A nanobody against a phosphopantetheine-binding protein from Nocardia: questions and answers

The site studied here sets a mixed chemical problem. Acidic side chains sit close to greasy ones on the target's helices, and the neighbouring loop is mostly small and nonpolar. A binder has to satisfy charge and cover nonpolar surface at once, in a small area. The target is a phosphopantetheine-binding protein from Nocardia, and the sequence shown may be one domain of it. The binder is a nanobody, which meets its target mainly through three loops, CDR1, CDR2 and CDR3. Every structure and every binding outcome below was computed; none was measured.

Target sequence: MTSSIEEQIGRIIAGLAPKADISIEPNSRLVEDLGFNSLILLELAIALEAEFSLPDLDPSAAAQIVTVADVIELTVGRLPAAESEPV
Starting nanobody sequence: QVQLVESGGGLVQAGGSLRLACIASGRTDDLRVMAWFRQAPGKEREFVAAITLKFGNTYYGESVKGRFTISRDNAKNTVYLQMNRLKPEDTAVYFCAARSNVHRLRRRPELYDFWGQGTQVTVSS

Predicted complex (target, then binder):
């Protein structure tokens, strides 16, 4: 079974979160719920750019990220159209 | 839960323009995507356009790309579909749809949890 892009992003976030044994949900807040700080947020951005071959994040969009769902929406929106739009 | 109400449909001559609106109400805080679908008599429901609600990414069906523009007014929980250079083939009932999931696929009607009742668009030749 091939994992979805959403699940891949969740695993990257889980691998960077300081708190062990955390259930990662779309509404989980990176800072308040998962313990992210500014260094870990930077590491997340680098990991996502590497994993999905993305260009640098727009700083204004990055500043709006609060939750896991926000990360997913931003990442999926930067993917090539062929990967995101099967018939 | 969430209610979607479409408006702006009507009769227009080919080459003309219409602007549809969809107002979302109820528990809208978790919505992530709003979309337009259409269904002509005797045809299956067709994806028209979608917009993601936080970052504003837009997606279009091939038959409408370049002619239709989807947009959102966050303050009003409203999504618009500007339809230009309308053709008789655009005649259909246009449905607003919304979902709270973050699934990467946007064109599949089964991924949308909430639906409006639709508004008729008729393009005469």
């Amino acid at each position: 079974m091939t994992s979805s892009i959403e699940e891949q992003i969740g695993r990257i976030i889980a691998g960077l979160a300081p708190k062990a044994d955390i259930s990662i949900e779309p509404n989980s807040r990176l800072v308040e719920d998962l313990g992210f700080n500014s260094l870990i947020l930077l590491e997340l951005a680098i990991a996502l750019e590497a994993e999905f071959s993305l260009p640098d994040l727009d700083p204004s969009a990055a500043a709006q990220i609060v939750t896991v769902a926000d990360v997913i929406e931003l990442t999926v929106g930067r993917l090539p159209a062929a990967e995101s739009e099967p018939v | 839960q969430v209610q979607l109400v479409e408006s702006g449909g009507g009769l227009v001559q080919a080459g003309g323009s219409l602007r549809l609106a969809c107002i979302a109400s109820g528990r809208t805080d978790d919505l992530r995507v709003m979309a337009w679908f259409r269904q002509a008599p005797g045809k299956e429901r067709e994806f028209v356009a979608a917009i993601t609600l936080k970052f504003g990414n837009t997606y279009y069906g091939e038959s409408v790309k370049g002619r239709f523009t989807i947009s959102r007014d966050n303050a009003k929980n409203t999504v618009y579909l500007q339809m230009n250079r309308l053709k008789p083939e655009d005649t259909a009932v246009y449905f607003c749809a919304a979902r709270s999931n973050v699934h990467r696929l946007r064109r599949r009607p089964e991924l949308y949890d909430f639906w409006g009742q639709g508004t008729q668009v008729t393009v005469s030749s």

Residues are numbered sequentially along each chain. In the starting model, the binder's Arg32 (CDR1) forms salt bridges with the target's Asp70 and Glu73. In CDR2, Lys54 pairs with Asp70, while Phe55 packs on Ala61, Asp70, Glu73 and Leu74. In CDR3, Arg104 packs on Ile5 and Val76, and Arg107 forms a salt bridge with Glu85. Each design below alters the running best, which at first is this starting nanobody.

Q: If the binder carried aspartate in place of Asn57, in CDR2, would its predicted binding to the target get stronger?

A: Yes, it is predicted to get stronger. Asn57 only grazes the target's Glu73 and Gly77, whereas Asp57 packs on the target's Arg78 and forms a salt bridge with it. The likely reason is charge: an acid now faces a base. This seems to outweigh the loss of Thr52's contacts with Glu73. The mutation is carried forward.

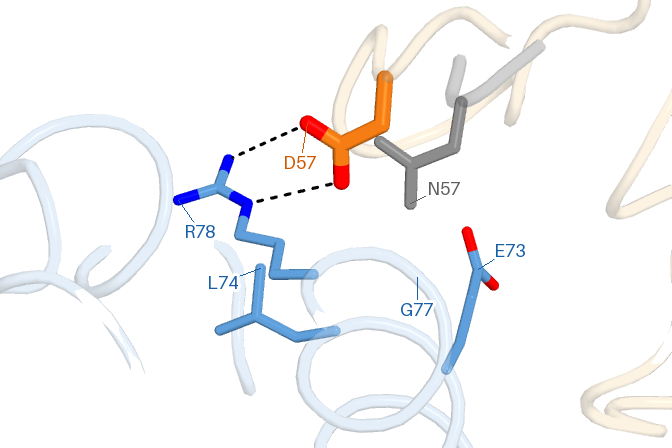
Aspartate in place of Asn57, near target residues Glu73, Leu74, Gly77 and Arg78; the old side chain is gray, the new one orange and the target's residues blue. Each close-up shows one of several predicted models, with close polar atoms joined by dashes; the description keeps to bonds found in a majority of the models.

Q: Does predicted binding survive glycine in place of Arg32, in CDR1, together with tyrosine in place of Leu53, in CDR2, intact?

A: No, it is predicted to weaken greatly. Arg32 had salt bridges with the target's Asp70 and Glu73, while Leu53 made only slight contact with Glu73. The altered binder has no reliably modelled placement, so its new contacts cannot be read. Losing a positive charge opposite two acids may contribute, but the two mutations are not separated. The running best is unchanged.

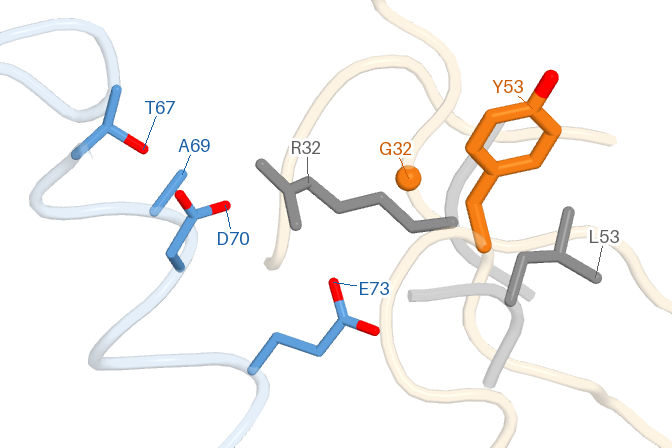
Glycine in place of Arg32 and tyrosine in place of Leu53, with target residues Thr67, Ala69, Asp70 and Glu73.

Q: What is the net effect on predicted binding when the running best is altered to carry asparagine in place of Asp57, in CDR2, and leucine in place of Arg106, in CDR3?

A: A net loss in predicted binding. Asn57 packs on the target's Gly77 but gives up the salt bridge with Arg78. Arg106 had used its side chain to hydrogen-bond to the backbone of Val76; Leu106 makes no lasting contact. Leucine cannot form that hydrogen bond, so both changes plausibly cost something, in unknown shares. The running best keeps Asp57 and Arg106.

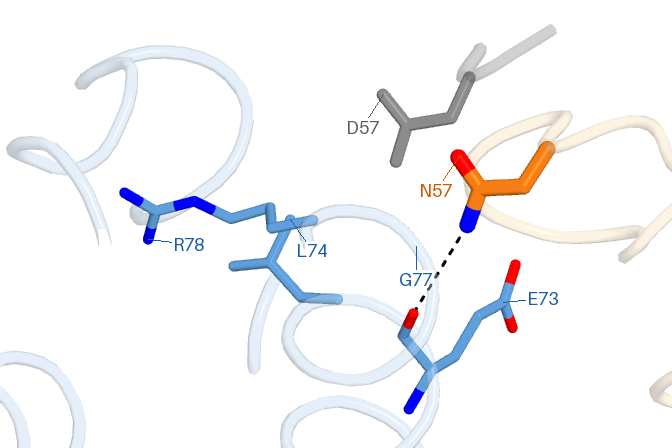
Asparagine in place of Asp57, with target residues Glu73, Leu74, Gly77 and Arg78.

Q: Would the variant with asparagine in place of Lys54, in CDR2, be a stronger or a weaker candidate for binding the target?

A: Weaker, according to the prediction. Lys54 pairs with the target's Asp70, hydrogen-bonds to the backbone of Gln64 and packs on both residues. Asn54 makes only marginal contact there. Asparagine is shorter and uncharged, which probably explains the loss. A new hydrogen bond from the binder's Lys76 to Gln64 does not make up for it. Lys54 stays.

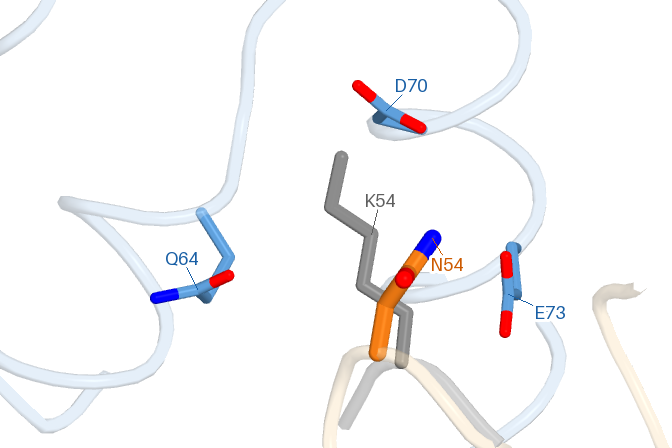
Asparagine in place of Lys54, with target residues Gln64, Asp70 and Glu73.

Q: Does the variant with proline in place of Arg108, in CDR3, bind the target more tightly than the running best does, by prediction?

A: No, far less tightly, by prediction. Arg108 has no lasting contact with the target, and Pro108 merely brushes Val87. The contacts at this position therefore do not explain so large a drop. The whole modelled pose shifts, however, and Asp57 no longer packs on Arg78, nor Arg104 on Val76. The running best keeps Arg108.

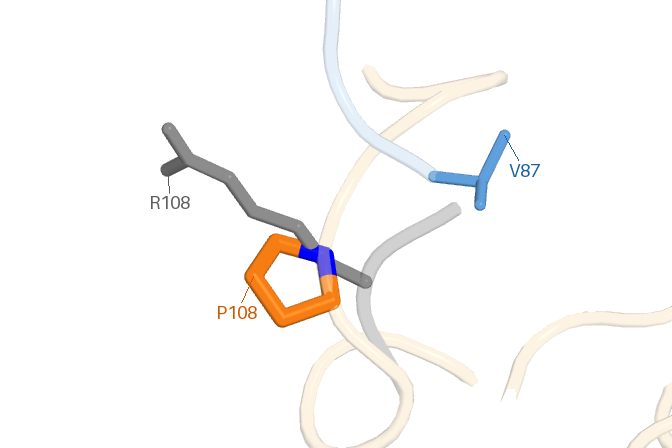
Proline in place of Arg108, with the old binder laid onto the new pose and target residue Val87 drawn.

Q: If the binder carried arginine in place of Asn101 and tyrosine in place of Arg107, both in CDR3, would its predicted binding get stronger?

A: Yes, it is predicted to get stronger. In the running best, neither residue has a lasting contact; the starting model's Arg107 salt bridge is already gone. Now Arg101 forms a salt bridge with the target's Glu6, and Tyr107 packs on Ala82 and Glu83 while hydrogen-bonding to their backbone. Tyrosine's ability to do both may help, but the gain cannot be divided between the two mutations. Both are carried forward.

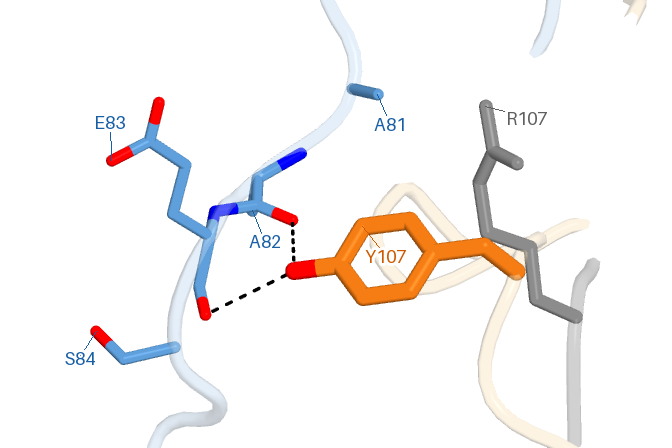
Tyrosine in place of Arg107, with target residues Ala81, Ala82, Glu83 and Ser84.

Q: Does predicted binding survive serine in place of His103 and aspartate in place of Leu105, both in CDR3, intact?

A: Yes, and it is predicted to improve. The local contacts do not explain why. Ser103 touches the target's Val76 as lightly as His103 did, and Asp105 loses most of Leu105's packing on Ala82, Glu83, Ser84 and Glu85. Elsewhere, Arg104 now packs on Ala81 and Arg106 adds a hydrogen bond to the backbone of Gly77, while Arg32 loses its salt bridge with Asp70. Both mutations join the running best, without separate credit.

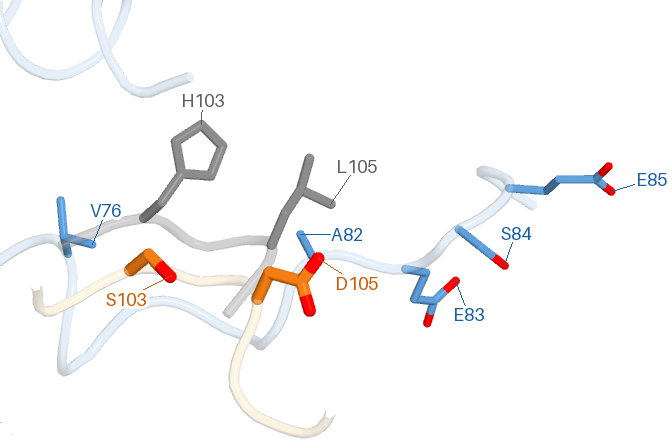
Aspartate in place of Leu105 and serine in place of His103, with target residues Val76, Ala82, Glu83, Ser84 and Glu85.

Q: What is the net effect on predicted binding of asparagine in place of Val102 and methionine in place of Arg106, both in CDR3?

A: A large net loss in predicted binding. Val102 packs on the target's Glu73 and Val76; Asn102 keeps only Glu73. Arg106's side chain hydrogen-bonds to the backbone of Val76, Gly77 and Leu79, and Met106 has no steady contact. Methionine cannot replace those hydrogen bonds, a probable part of the loss. The pose also shifts, and the two effects are not separated. The running best stands.

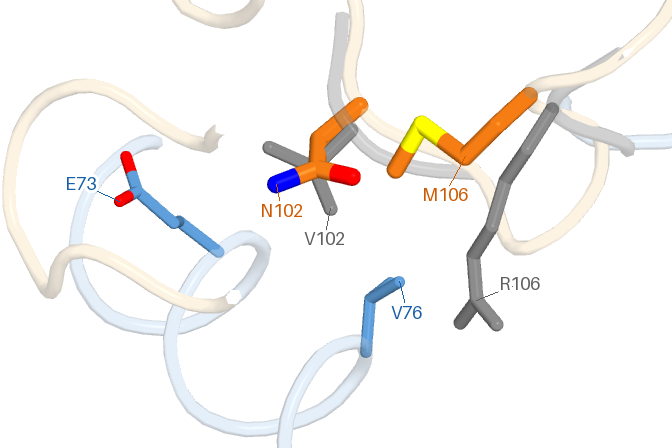
Methionine in place of Arg106 and asparagine in place of Val102, with the old binder laid onto the new pose and target residues Glu73 and Val76 drawn.

Q: Would the variant with leucine in place of Arg106 alone, in CDR3, be a stronger or a weaker candidate for binding the target?

A: Much weaker, by prediction. The hydrogen bonds to the backbone of the target's Val76, Gly77 and Leu79 disappear, and Leu106 finds no lasting contact in their place. Leucine's nonpolar side chain cannot form them, which probably matters here. In the shifted pose Arg32 regains its salt bridge with Asp70, yet Asp57 no longer packs on Arg78. Arg106 is retained.

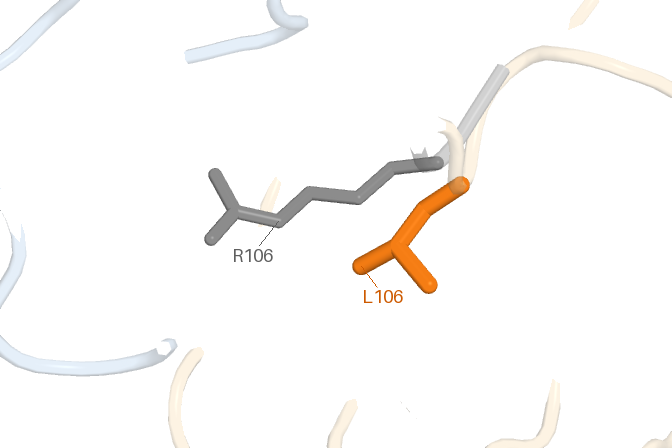
Leucine in place of Arg106, with the old binder laid onto the new pose; no target residue is close enough to be drawn.

Q: Does the variant with leucine in place of Ser103 and histidine in place of Arg106, both in CDR3, bind the target more tightly than the running best does, by prediction?

A: No, far less tightly, by prediction. Leu103 gains only faint contact with the target's Glu6 and Val76. His106 makes none of Arg106's hydrogen bonds, perhaps because its side chain is shorter. The pose shifts as well, and Arg104 loses its hydrogen bond to the backbone of Pro80. The pair is not carried forward, and its effects remain entangled.

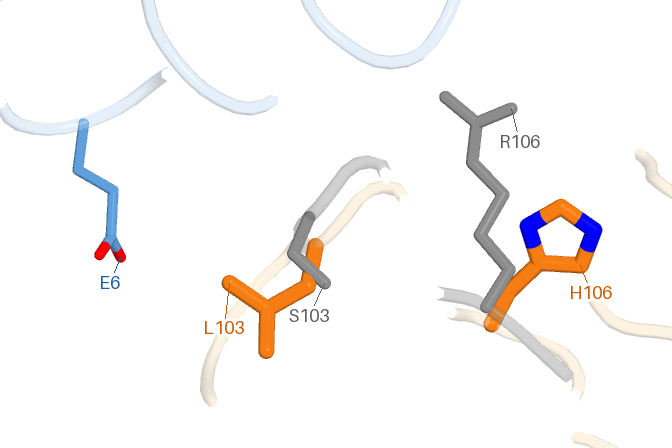
Histidine in place of Arg106 and leucine in place of Ser103, with the old binder laid onto the new pose and target residue Glu6 drawn.

Q: If the binder carried tyrosine in place of Lys54, in CDR2, and alanine in place of Arg104, in CDR3, would its predicted binding get stronger?

A: No, it is predicted to weaken greatly instead. Lys54 pairs with the target's Asp70 and hydrogen-bonds to Gln64. Arg104 packs on Leu79, Ala81 and Ala82, and hydrogen-bonds to the backbone of Pro80. Neither replacement carries a positive charge, and alanine is much smaller, so lost contacts are a likely cause. No trustworthy pose emerges to show what replaces them. The running best keeps both residues.

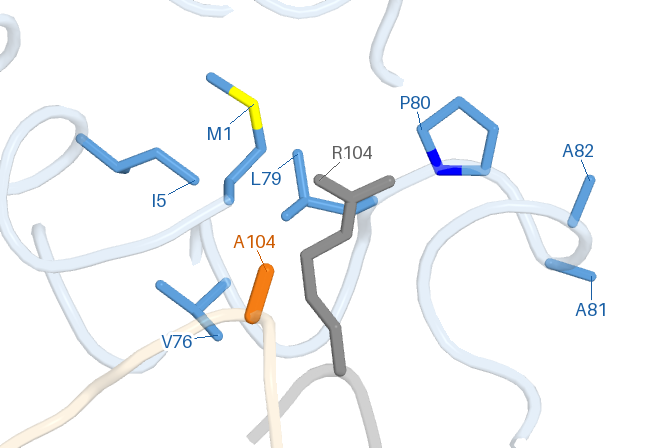
Alanine in place of Arg104, with target residues Met1, Ile5, Val76, Leu79, Pro80, Ala81 and Ala82.

Q: Does predicted binding survive phenylalanine in place of Asp57, in CDR2, with glutamate in place of Asp105, in CDR3, intact?

A: No, it is predicted to weaken. Phe57 packs on the target's Leu74, Gly77 and Arg78, more residues than Asp57 touched, but the salt bridge with Arg78 is gone. The added packing apparently does not repay the lost charge pairing. Glu105 drops Asp105's faint contact with Ala82, and the pose shifts, so the blame cannot be assigned. The running best is unchanged.

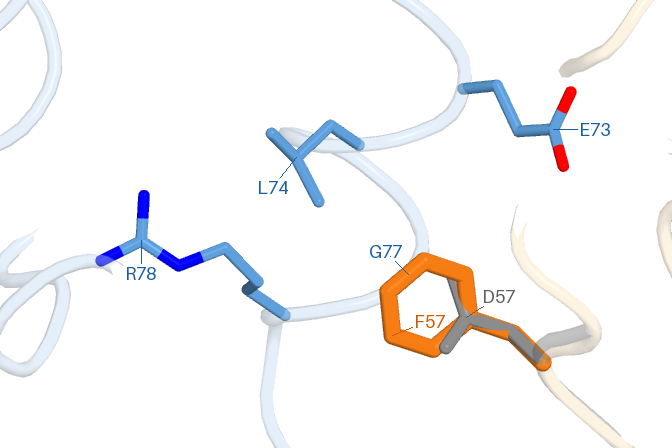
Phenylalanine in place of Asp57, with the old binder laid onto the new pose and target residues Glu73, Leu74, Gly77 and Arg78 drawn.

Q: What is the net effect on predicted binding of asparagine in place of Val102 and tryptophan in place of Ser103, both in CDR3?

A: A large net loss in predicted binding. Val102 packs on the target's Glu73 and Val76, while Ser103 only skims Val76. The new binder cannot be placed with confidence, so its contacts say nothing reliable. Tryptophan's bulk may be hard to fit where serine sat, though asparagine could equally be responsible. Val102 and Ser103 remain.

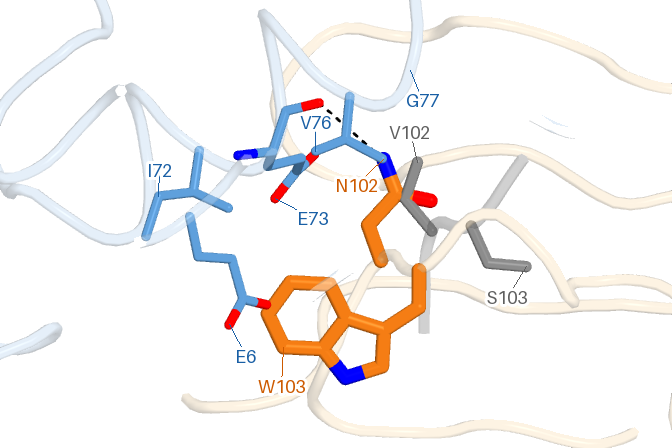
Asparagine in place of Val102 and tryptophan in place of Ser103, with target residues Glu6, Ile72, Glu73, Val76 and Gly77.

Q: Would the variant with tyrosine in place of Arg32, in CDR1, and isoleucine in place of Phe55, in CDR2, be a stronger or a weaker candidate for binding the target?

A: Much weaker, by prediction. Arg32 has a salt bridge with the target's Glu73, and Phe55 packs broadly on Ala61, Gln64, Ile65, Asp70, Glu73 and Leu74. Tyrosine lacks the positive charge and isoleucine is smaller than phenylalanine; either difference could contribute. The model offers no dependable pose to settle which. Neither mutation is kept.

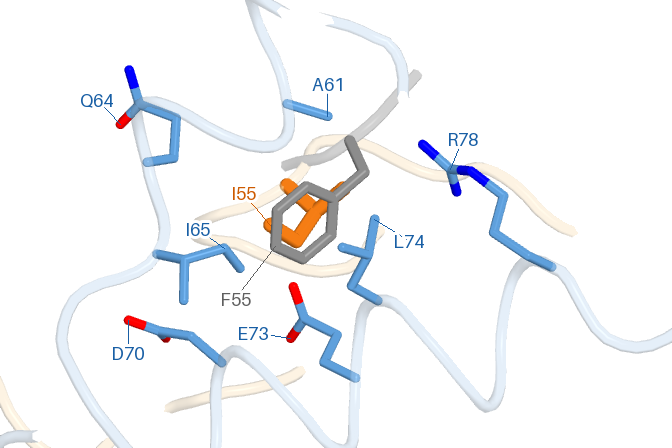
Isoleucine in place of Phe55, with target residues Ala61, Gln64, Ile65, Asp70, Glu73, Leu74 and Arg78.

Q: Does the variant with glycine in place of Asp105, in CDR3, bind the target more tightly than the running best does, by prediction?

A: No, far less tightly, by prediction. Asp105 has only a fleeting contact with the target's Ala82, and Gly105 has none that lasts, so direct contact does not explain the size of the fall. The modelled pose moves: Arg104 loses its packing on Leu79 and its hydrogen bond to the backbone of Pro80. Asp105 stays in the running best.

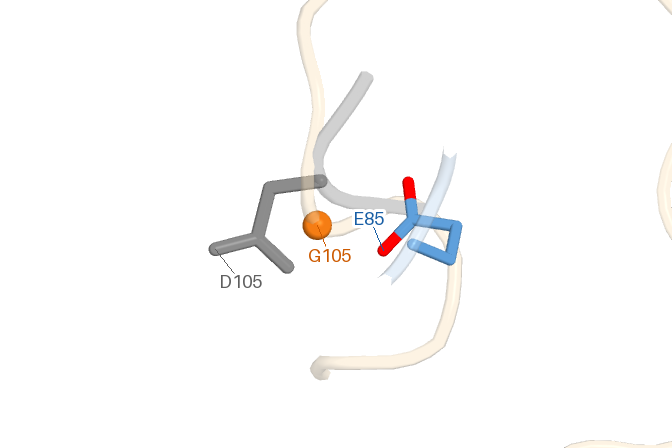
Glycine in place of Asp105, with the old binder laid onto the new pose and target residue Glu85 drawn.

Q: If the binder carried glutamine in place of Arg106, in CDR3, would its predicted binding get stronger?

A: No, it is predicted to weaken greatly instead. Gln106 is polar, yet it keeps none of Arg106's hydrogen bonds to the backbone of the target's Val76, Gly77 and Leu79. Its shorter, uncharged side chain is a plausible reason. With the pose displaced, Arg104 also loses its contacts with Ala81 and Ala82. Arg106 is kept.

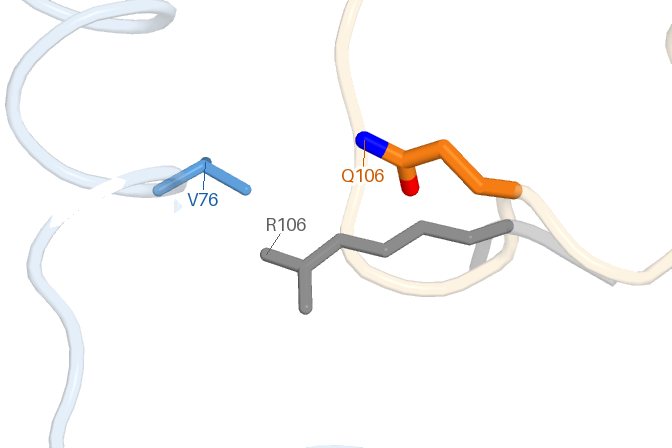
Glutamine in place of Arg106, with the old binder laid onto the new pose and target residue Val76 drawn.

Q: Does predicted binding survive asparagine in place of Asp57 alone, in CDR2, intact?

A: No, it is predicted to weaken. Asn57 packs on the target's Gly77 but cannot form a salt bridge with Arg78, since it has no charge. Arg32 regains its salt bridge with Asp70, but Arg106 loses its hydrogen bond to the backbone of Gly77. The running best keeps Asp57.

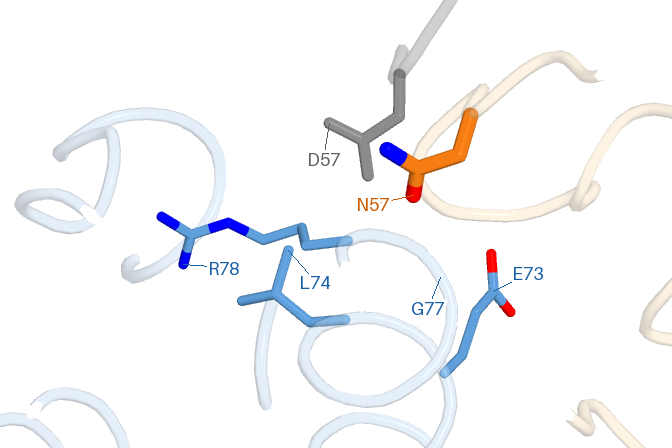
Asparagine in place of Asp57, with target residues Glu73, Leu74, Gly77 and Arg78.

The best design overall is therefore the one that combines Asp57, Arg101, Ser103, Asp105 and Tyr107. It is predicted to bind far better than the starting nanobody.

Final nanobody sequence: QVQLVESGGGLVQAGGSLRLACIASGRTDDLRVMAWFRQAPGKEREFVAAITLKFGDTYYGESVKGRFTISRDNAKNTVYLQMNRLKPEDTAVYFCAARSRVSRDRYRPELYDFWGQGTQVTVSS

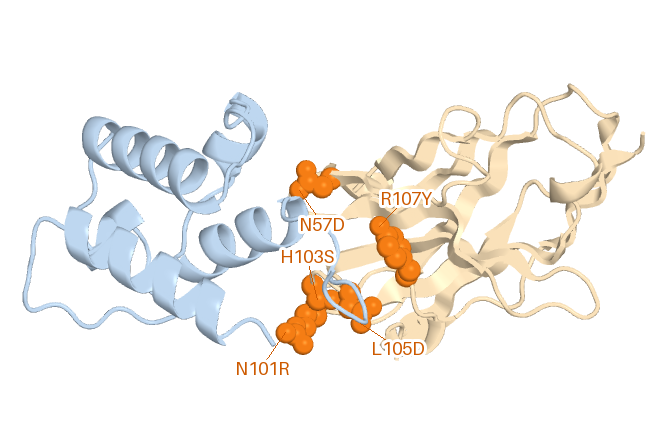
The whole final complex, with the target in pale blue, the binder in pale orange and the side chains that differ from the start as orange spheres.

What does this target want from a binder? The predictions favor matching its charges first. Position 57 should be acidic to meet the target's Arg78: asparagine alone weakens predicted binding, and phenylalanine, tested with a second mutation, fares no better. Position 54 should be a lysine, facing Asp70 and Gln64. Arginine at 32 suits the acidic Asp70 and Glu73, though both of its replacements came with another mutation.

Position 106 calls for arginine, whose long side chain can hydrogen-bond to several backbone sites. Leucine and glutamine each fail there alone, and methionine and histidine fail in company. Arginine at 104 appears useful along the loop from Leu79 to Ala82, and a broad aromatic at 55 and a nonpolar valine at 102 look suited to their surroundings. The evidence for these three comes only from paired mutations.

Tyrosine at 107 and arginine at 101 arrived together, so their shares are unknown; in the final model Tyr107 packs on Ala81, while Arg101 is not among the main contacts. Serine at 103 is best left small, with the same caution about pairs. Aspartate at 105 and arginine at 108 deserve care: they touch the target little or not at all, yet glycine at 105 and proline at 108 are each predicted to be very costly. What the predictions advise against is trading a paired charge for extra packing, or assuming that a residue with few contacts is free to change.